The target is the thiamine biosynthesis protein ThiS from Eubacteriales.

Target sequence: MRATVNGVPVELPEVTPLLAFLAERKLDPAVIVIEYNGQILHRDRWPDTCISDGDTLEILSFVGGG

Starting antibody Fv: VH: QVQLQESGPGLVKPSETLSLTCTVSGGSISNSRYAWGWIRQPPGKGLEWIGSIHYSGLALYNPSLKSRVTISVDTSKNQFSLKMNSMTAADTAVYYCARDHAGRPGDPSRSLLGGIDYWGQGTLVTVSS VL: QSALTQPPSVSGAPGQRVAISCTGSSANIGADNHVHWYQQLPRTAPKLLIYGNSKRPSGVPDRFSGSQSGTSASLVITGLQPEDEADYFCQSDDSSDKYTVFGTGTKVTVL

A model of the two together, with the target as the first chain:
Amino acid sequence: MRATVNGVPVELPEVTPLLAFLAERKLDPAVIVIEYNGQILHRDRWPDTCISDGDTLEILSFVGGG
Amino acid sequence: QVQLQESGPGLVKPSETLSLTCTVSGGSISNSRYAWGWIRQPPGKGLEWIGSIHYSGLALYNPSLKSRVTISVDTSKNQFSLKMNSMTAADTAVYYCARDHAGRPGDPSRSLLGGIDYWGQGTLVTVSS
Amino acid sequence: QSALTQPPSVSGAPGQRVAISCTGSSANIGADNHVHWYQQLPRTAPKLLIYGNSKRPSGVPDRFSGSQSGTSASLVITGLQPEDEADYFCQSDDSSDKYTVFGTGTKVTVL
């Protein structure tokens, strides 16, 4: 299945939990914000959010995201 | 063109709370690609980042100040603000509000527009009895 | 926490080249975080001069250039002009404490 992350196509073998995706990419949740399909995804929704086919994510870091 | 303007008292008594507001014009504070920051500069000295806030509510603070600093945003007024408790003479400084940029972690185009590109004129805050 | 270290002052005659170092650590510049540079003319707010290590905003002359290597960065001014007399600050994020930090500042004097 395919999603778009920061404007780049990403192939995922299956529906992927958001927190697992962030951990795999070593993204520090304390310093990022996420737009999920065009809207800010509040942090309390992150544990229950999965990346599915056709999803668009914009992940932005404001400190030390390297 | 984006403009930022600090407002608030120029004189604060020791132990009291500083309260400053930054009004943003010529652009929206509700933009995911920016953070809105406070920086101070004691007279004749260097720049010290106090903290910044994204309109989503994510706020980050200088670790040495964070126990007494709160930054907040009011999207309906296109403003963000600084509160700093327990002011002392060491807190006398010019206080700037400013616009900073987000980055995209792991993005090959890490050279996207970044850094603090718009600064207010600054407001001198003197802590004195 | 720790400020990025800059020389307190540098000087040069008009037309000369000056370089300003910005020394950080593995937690900031060495963590592949971008370095930004600011020019502060006397009694004015700082102005963004260089962003993303080496990029110039519109209106900044190409005699200003930036670079980064390892845990350090450098701002170079070629063809030094009297109006370049100012304070210059570097900035980088710090990954260890989740904050941003400025350099100690460098006064450029044009002789």

All structures and binding outcomes described here are a model's predictions, not measurements.

Round 1 makes H:R104S in CDR-H3 (H: and L: mark the binder's heavy and light chains, each numbered sequentially; target residues have no prefix). Predicted binding is about the same, so the starting design remains the reference, the best design so far. The arginine lies against target N6, hydrogen-bonds to its backbone and forms a salt bridge with E58, while serine only grazes N6, I59 and L60. In this background, those polar contacts appear dispensable.

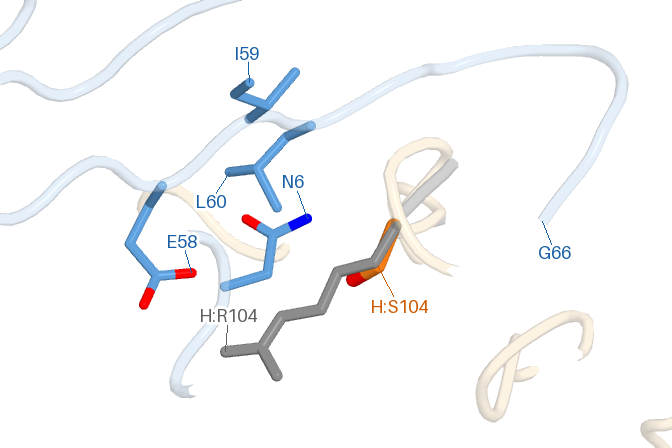
H:R104S beside target N6, E58, I59 and L60, with the old side chain gray, the new one orange and target residues blue. Here and below, any dashes link polar atoms that lie close in one sampled model; the description keeps to bonds found in a majority of the models.

Round 2 combines H:L60F/H:R104S/L:Y99F/L:T100D and is predicted to bind worse. In the reference, H:L60 of CDR-H2 rests on target V31 and V63, and both CDR-L3 residues just brush V63. The model cannot place the variant reliably. Since H:R104S is tolerated alone, suspicion falls on the other mutations or on the combination.

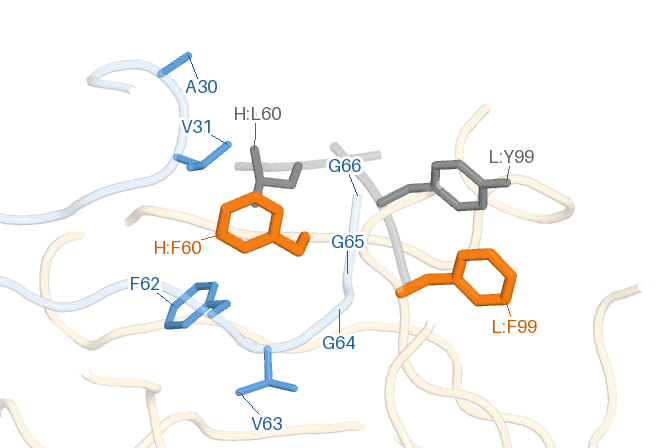
H:L60F and L:Y99F near target V31, F62 and V63.

Round 3 tries H:L58S in CDR-H2, which is expected to hurt. The leucine covers target V31, I32 and V33, a nonpolar stretch that a small polar serine would probably leave exposed. No dependable pose is available to confirm this.

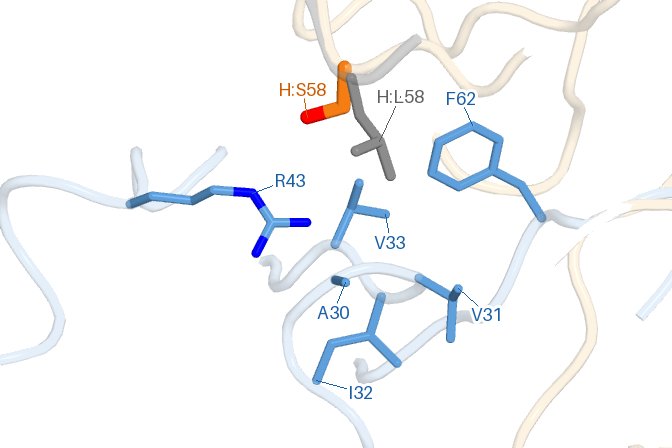
H:L58S with target V31, I32 and V33.

Round 4 puts a ring at the same position with H:L58Y, and the predicted effect is negative. Tyrosine may be too bulky or rigid for the leucine's place on target V31 to V33, although its own contacts are uncertain.

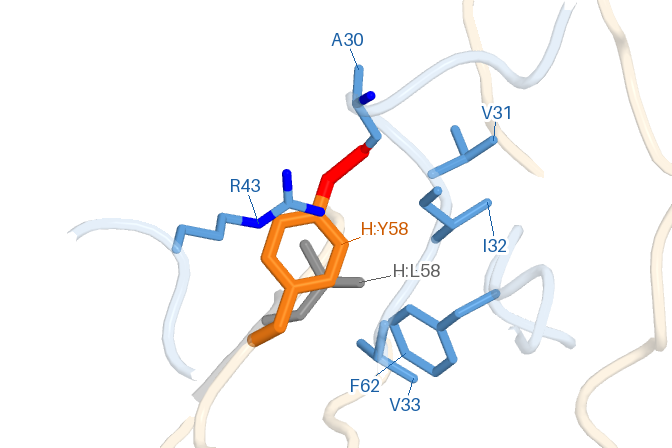
H:L58Y among target V31, V33, R43 and F62.

With H:L58I in round 5, the design is less likely to bind, by the model, and its pose is again unresolved. Isoleucine keeps leucine's size and hydrophobicity but branches closer to the backbone, which suggests that shape matters here as well.

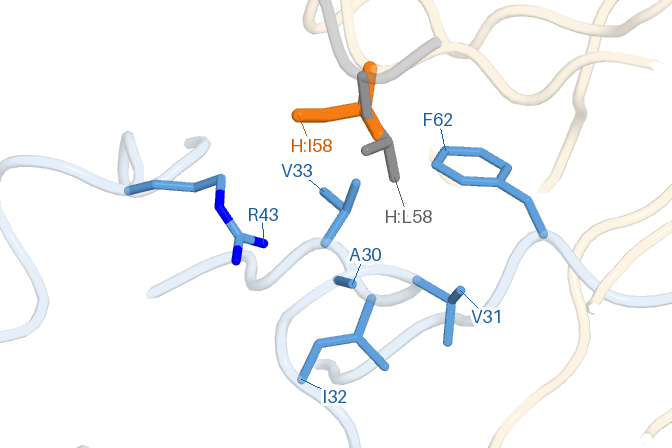
H:L58I facing target V31, I32 and V33.

Round 6 introduces L:K98Y in CDR-L3; predicted binding hardly changes, and the mutation is not kept. Both side chains lie against target D28 and V31. The lysine's salt bridge to D28 becomes a hydrogen bond from tyrosine, apparently an even trade.

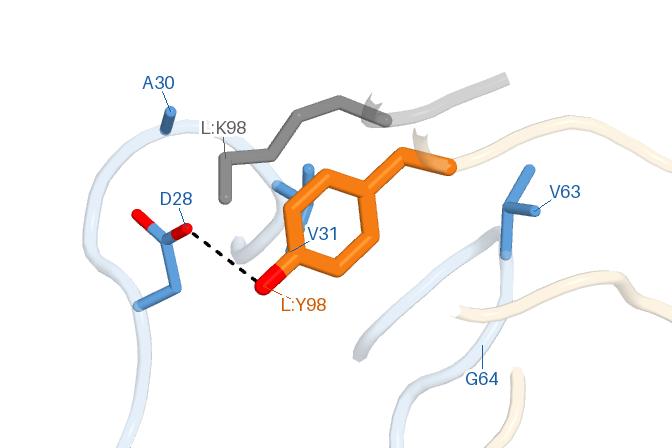
L:K98Y next to target D28 and V31.

Round 7 tests H:L58N, which is predicted to bind worse and gives no trustworthy pose. Asparagine branches much as leucine does but is polar. Taken with the other substitutions, this suggests that the target's V31 to V33 stretch favors both leucine's shape and its nonpolar surface.

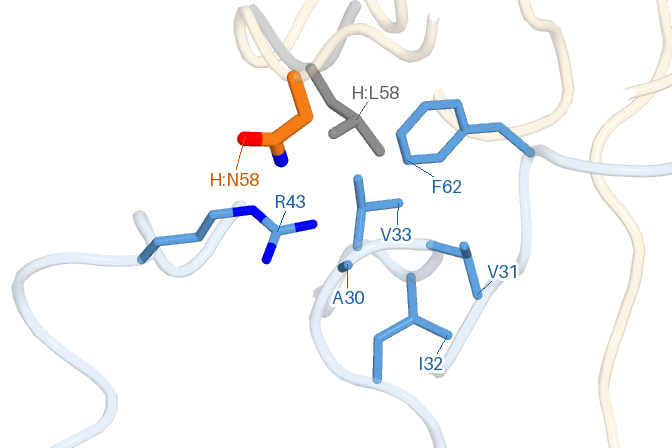
H:L58N alongside target V31, I32 and V33.

In round 8 the mutation is H:L60N, and the modelled interface deteriorates. Leucine's packing against target V31 and V63 gives way to glancing contact with F62 and V63. A polar amide is probably a poor partner for these hydrophobic side chains.

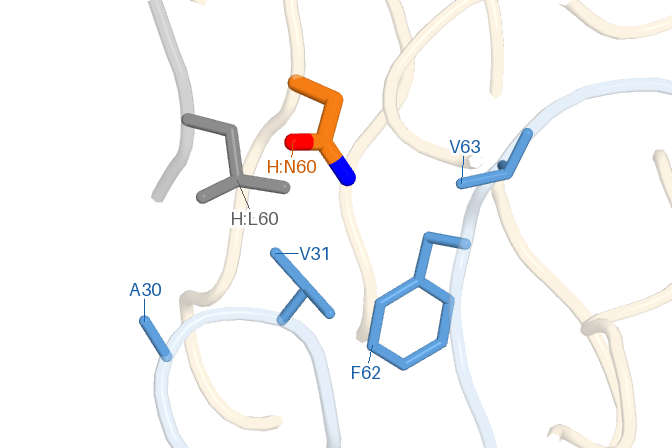
H:L60N with target V31, F62 and V63.

Round 9 makes H:G114T in CDR-H3, which is expected to help, and this design becomes the reference. Neither residue keeps a steady contact with the target, so contacts do not explain the gain. One possibility is that replacing a flexible glycine steadies the long loop.

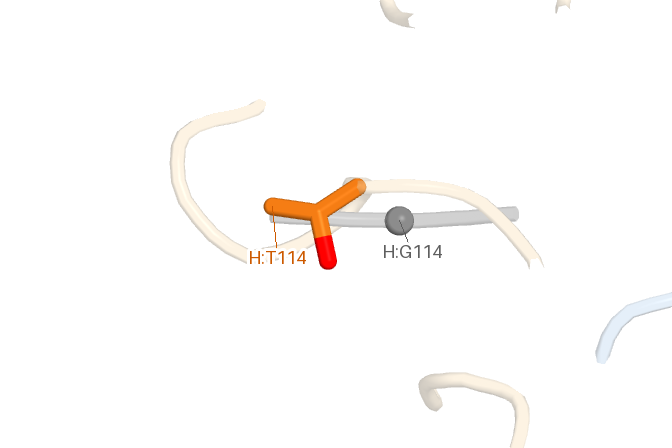
H:G114T, with no target residue near enough to draw.

Round 10 places H:S32Y in CDR-H1, with a negative predicted effect. Serine hydrogen-bonds to target E35; tyrosine gives up that bond and spreads over E35, I40, E58 and L60. The wider contact seems not to make up for the lost bond, perhaps because the ring also shields acidic groups from water.

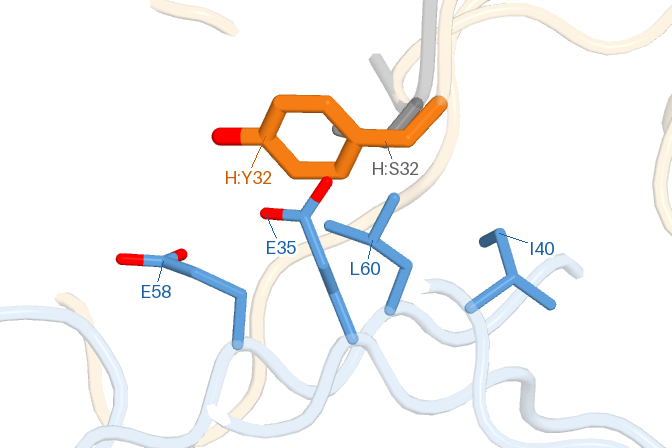
H:S32Y beside target E35, I40, E58 and L60.

Round 11 repeats L:K98Y, now alongside H:G114T. The modelled interface improves, and the mutation joins the reference. The salt bridge to target D28 is lost, but the ring stays on V31 and reaches G64 and G65, where the lack of side chains leaves the backbone accessible. Elsewhere, H:W49 meets V63 and H:S52 meets F62, while H:P105 leaves I59. The contrast with round 6 suggests that this mutation's value depends on its background.

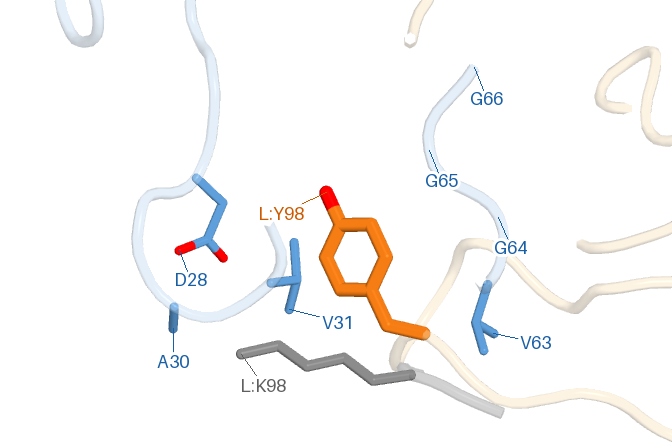
L:K98Y with target D28, V31, G64 and G65.

Round 12 brings together H:S32Q/H:Y55V/H:S56G/H:L60I, and the design is far less likely to bind, by the model. The original residues supply the hydrogen bond to target E35 (H:S32), contact with I40 (H:Y55 and H:S56) and cover for V31, F62 and V63 (H:L60). With all of them changed and no reliable pose, the loss cannot be assigned to any one mutation.

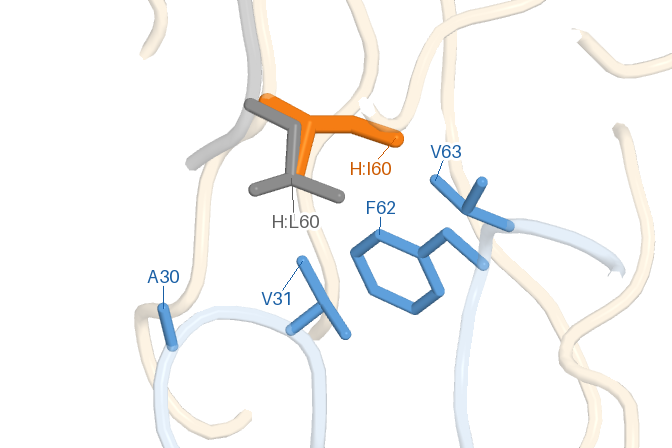
H:L60I near target V31, F62 and V63.

H:D100Q, the CDR-H3 mutation of round 13, is expected to hurt. Neither side chain engages the target consistently, so the effect is probably indirect, perhaps through loop shape. H:W49 comes off target V63 and H:S52 off F62. Meanwhile, H:P105 gains a backbone hydrogen bond to N6 and contact with S61, and L:Y98 reaches V63.

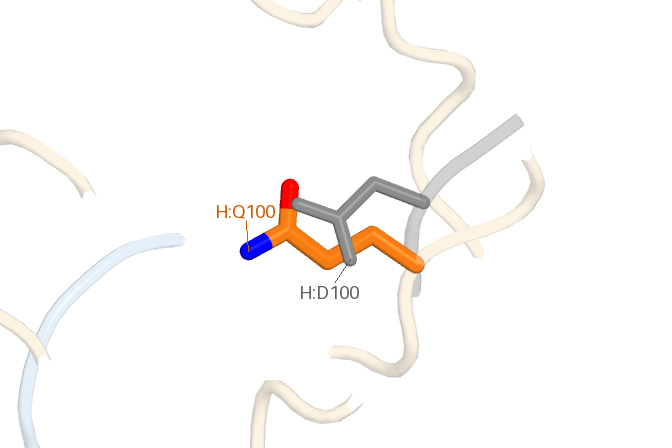
H:D100Q, with no target residue within drawing distance.

Round 14 tries H:I53M in CDR-H2 and is predicted to bind far worse. Both residues only skim target F62, and the sole contact gained is between H:P105 and S61, which does not account for so large a drop. The isoleucine may support the fold of CDR-H2.

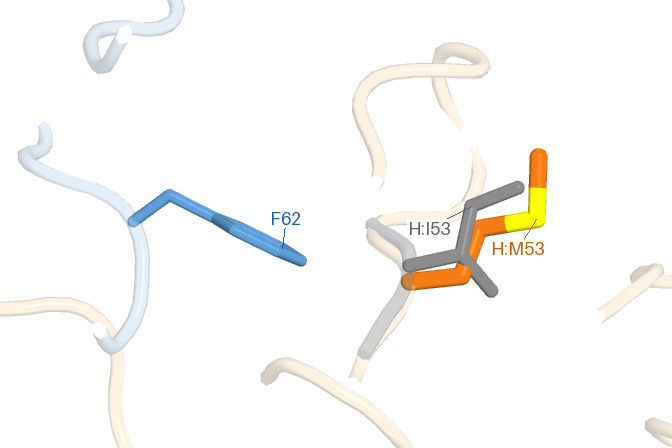
H:I53M and target F62.

Round 15 makes H:R104K, and the predicted effect is strongly negative. Lysine keeps the salt bridge to target E58 and lies against N6 and L60, but loses the hydrogen bond to the N6 backbone. H:W49 and H:S52 release V63 and F62, while H:P105 picks up S61 and L:Y98 picks up V63. Serine also lacks the N6 bond and is tolerated in round 1, so that loss alone is a weak explanation; the changed background or lysine itself may be responsible.

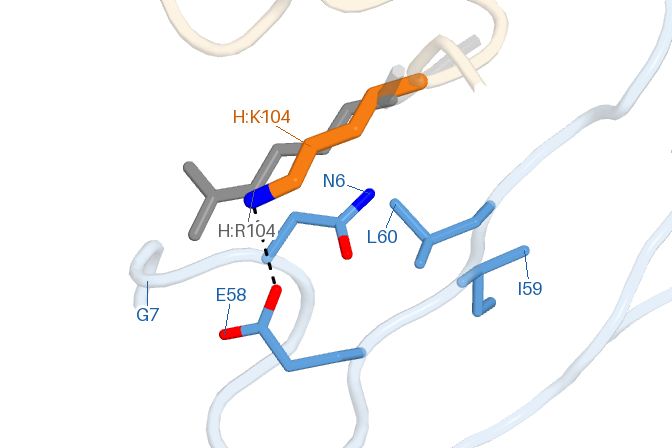
H:R104K beside target N6, E58 and L60.

Round 16 changes CDR-H3 with H:A102L/H:G103I/H:G106K/H:S111K. By the model, the design is more likely to bind, and it becomes the reference. Where alanine reaches only target F62, H:L102 also covers V33, L60 and S61. H:I103 preserves the glycine's backbone-to-backbone hydrogen bond with S61 and adds packing against S61, V63 and G64. H:K106, replacing a glycine with no lasting contact, hydrogen-bonds to the K26 backbone and leans on L27, while H:K111, like the serine before it, has no steady partner.

Around these changes, H:P105 gains target I59 and S61, and L:Y98 gains V63; H:W49 and H:L60 lose V63, and H:S56 loses I40. Fuller burial of the target's hydrophobic surface is a plausible reason for the gain, but none of these mutations is tested alone.

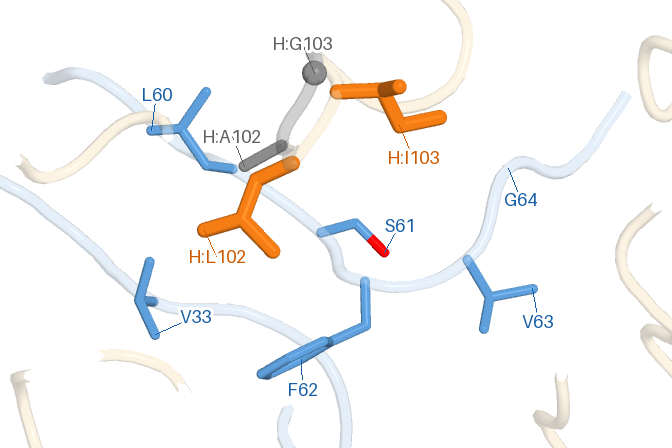
H:A102L and H:G103I with target V33, L60, S61, F62 and V63.

Round 17 applies H:L58W/H:R104Q/H:P105V/L:D94V, and the modelled interface deteriorates sharply. Tryptophan keeps target V33, R43 and F62 but trades V31 for A30, bonding to its backbone. Glutamine reduces the E58 salt bridge to a hydrogen bond and loses the bond to N6. H:V105 adds backbone hydrogen bonds with N6 and I59 but leaves L60, and L:V94 loses the aspartate's faint contact with V63. H:I103 also stops packing against S61 and V63, though H:S56 regains I40. Earlier rounds make H:L58W a suspect, but the cause is not isolated.

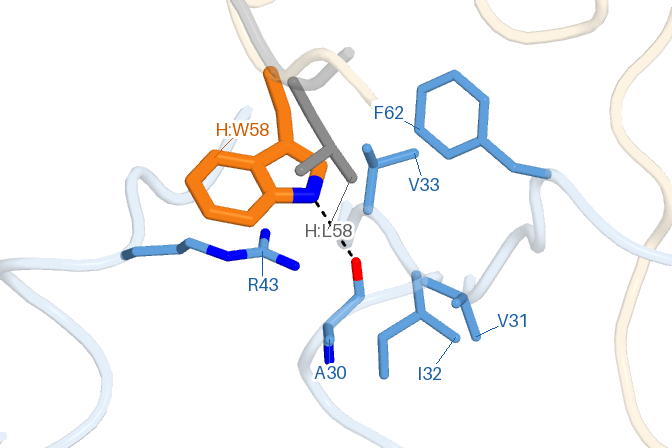
H:L58W among target A30, V31, V33, R43 and F62.

The best design overall is that of round 16, carrying H:A102L/H:G103I/H:G106K/H:S111K/H:G114T/L:K98Y. It is predicted to bind far better than the start, with moderate confidence in the modelled interface.

Final sequence: VH: QVQLQESGPGLVKPSETLSLTCTVSGGSISNSRYAWGWIRQPPGKGLEWIGSIHYSGLALYNPSLKSRVTISVDTSKNQFSLKMNSMTAADTAVYYCARDHLIRPKDPSRKLLTGIDYWGQGTLVTVSS VL: QSALTQPPSVSGAPGQRVAISCTGSSANIGADNHVHWYQQLPRTAPKLLIYGNSKRPSGVPDRFSGSQSGTSASLVITGLQPEDEADYFCQSDDSSDYYTVFGTGTKVTVL

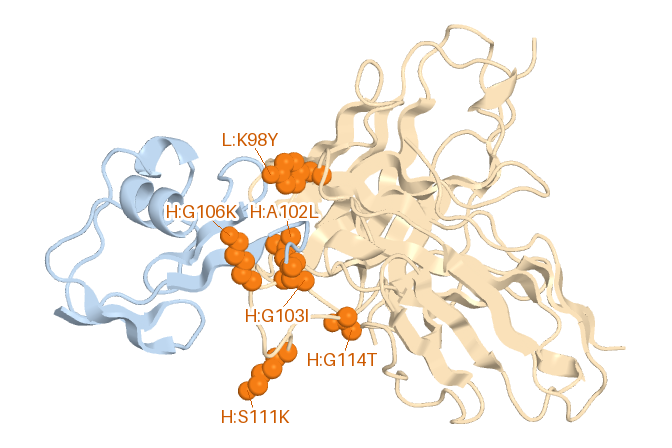
The final complex, with the target pale blue, the binder pale orange and side chains that differ from the start as orange spheres.

The predictions favor a binder that covers the target's hydrophobic patch of V31, V33, L60, F62 and V63 with well-fitted nonpolar side chains. H:L58 and H:L60 outperform every replacement tried, and H:A35, H:S52 and H:H54 help surround F62. In CDR-H3, the favored combination puts larger aliphatic residues at H:102 and H:103 and lysines at H:106 and H:111, while keeping the backbone bond to S61 and H:P105 against L27 and I59 to S61. Threonine is preferred to glycine at H:114. With it in place, tyrosine is preferred at L:98, where in the final model it bonds to D28 and rests on V31 and V63.

Around that patch, the best model meets the target's acidic residues with a small hydrogen-bonding side chain, H:S32, at E35 and with H:R33 and H:R104 at E58. The predictions disfavor polar residues at H:58 and H:60 and tyrosine at H:32 or H:58. They also caution against seemingly conservative swaps such as H:L58I and H:R104K, and against assuming that H:I53 and H:D100 are free to change because they make little contact with the target.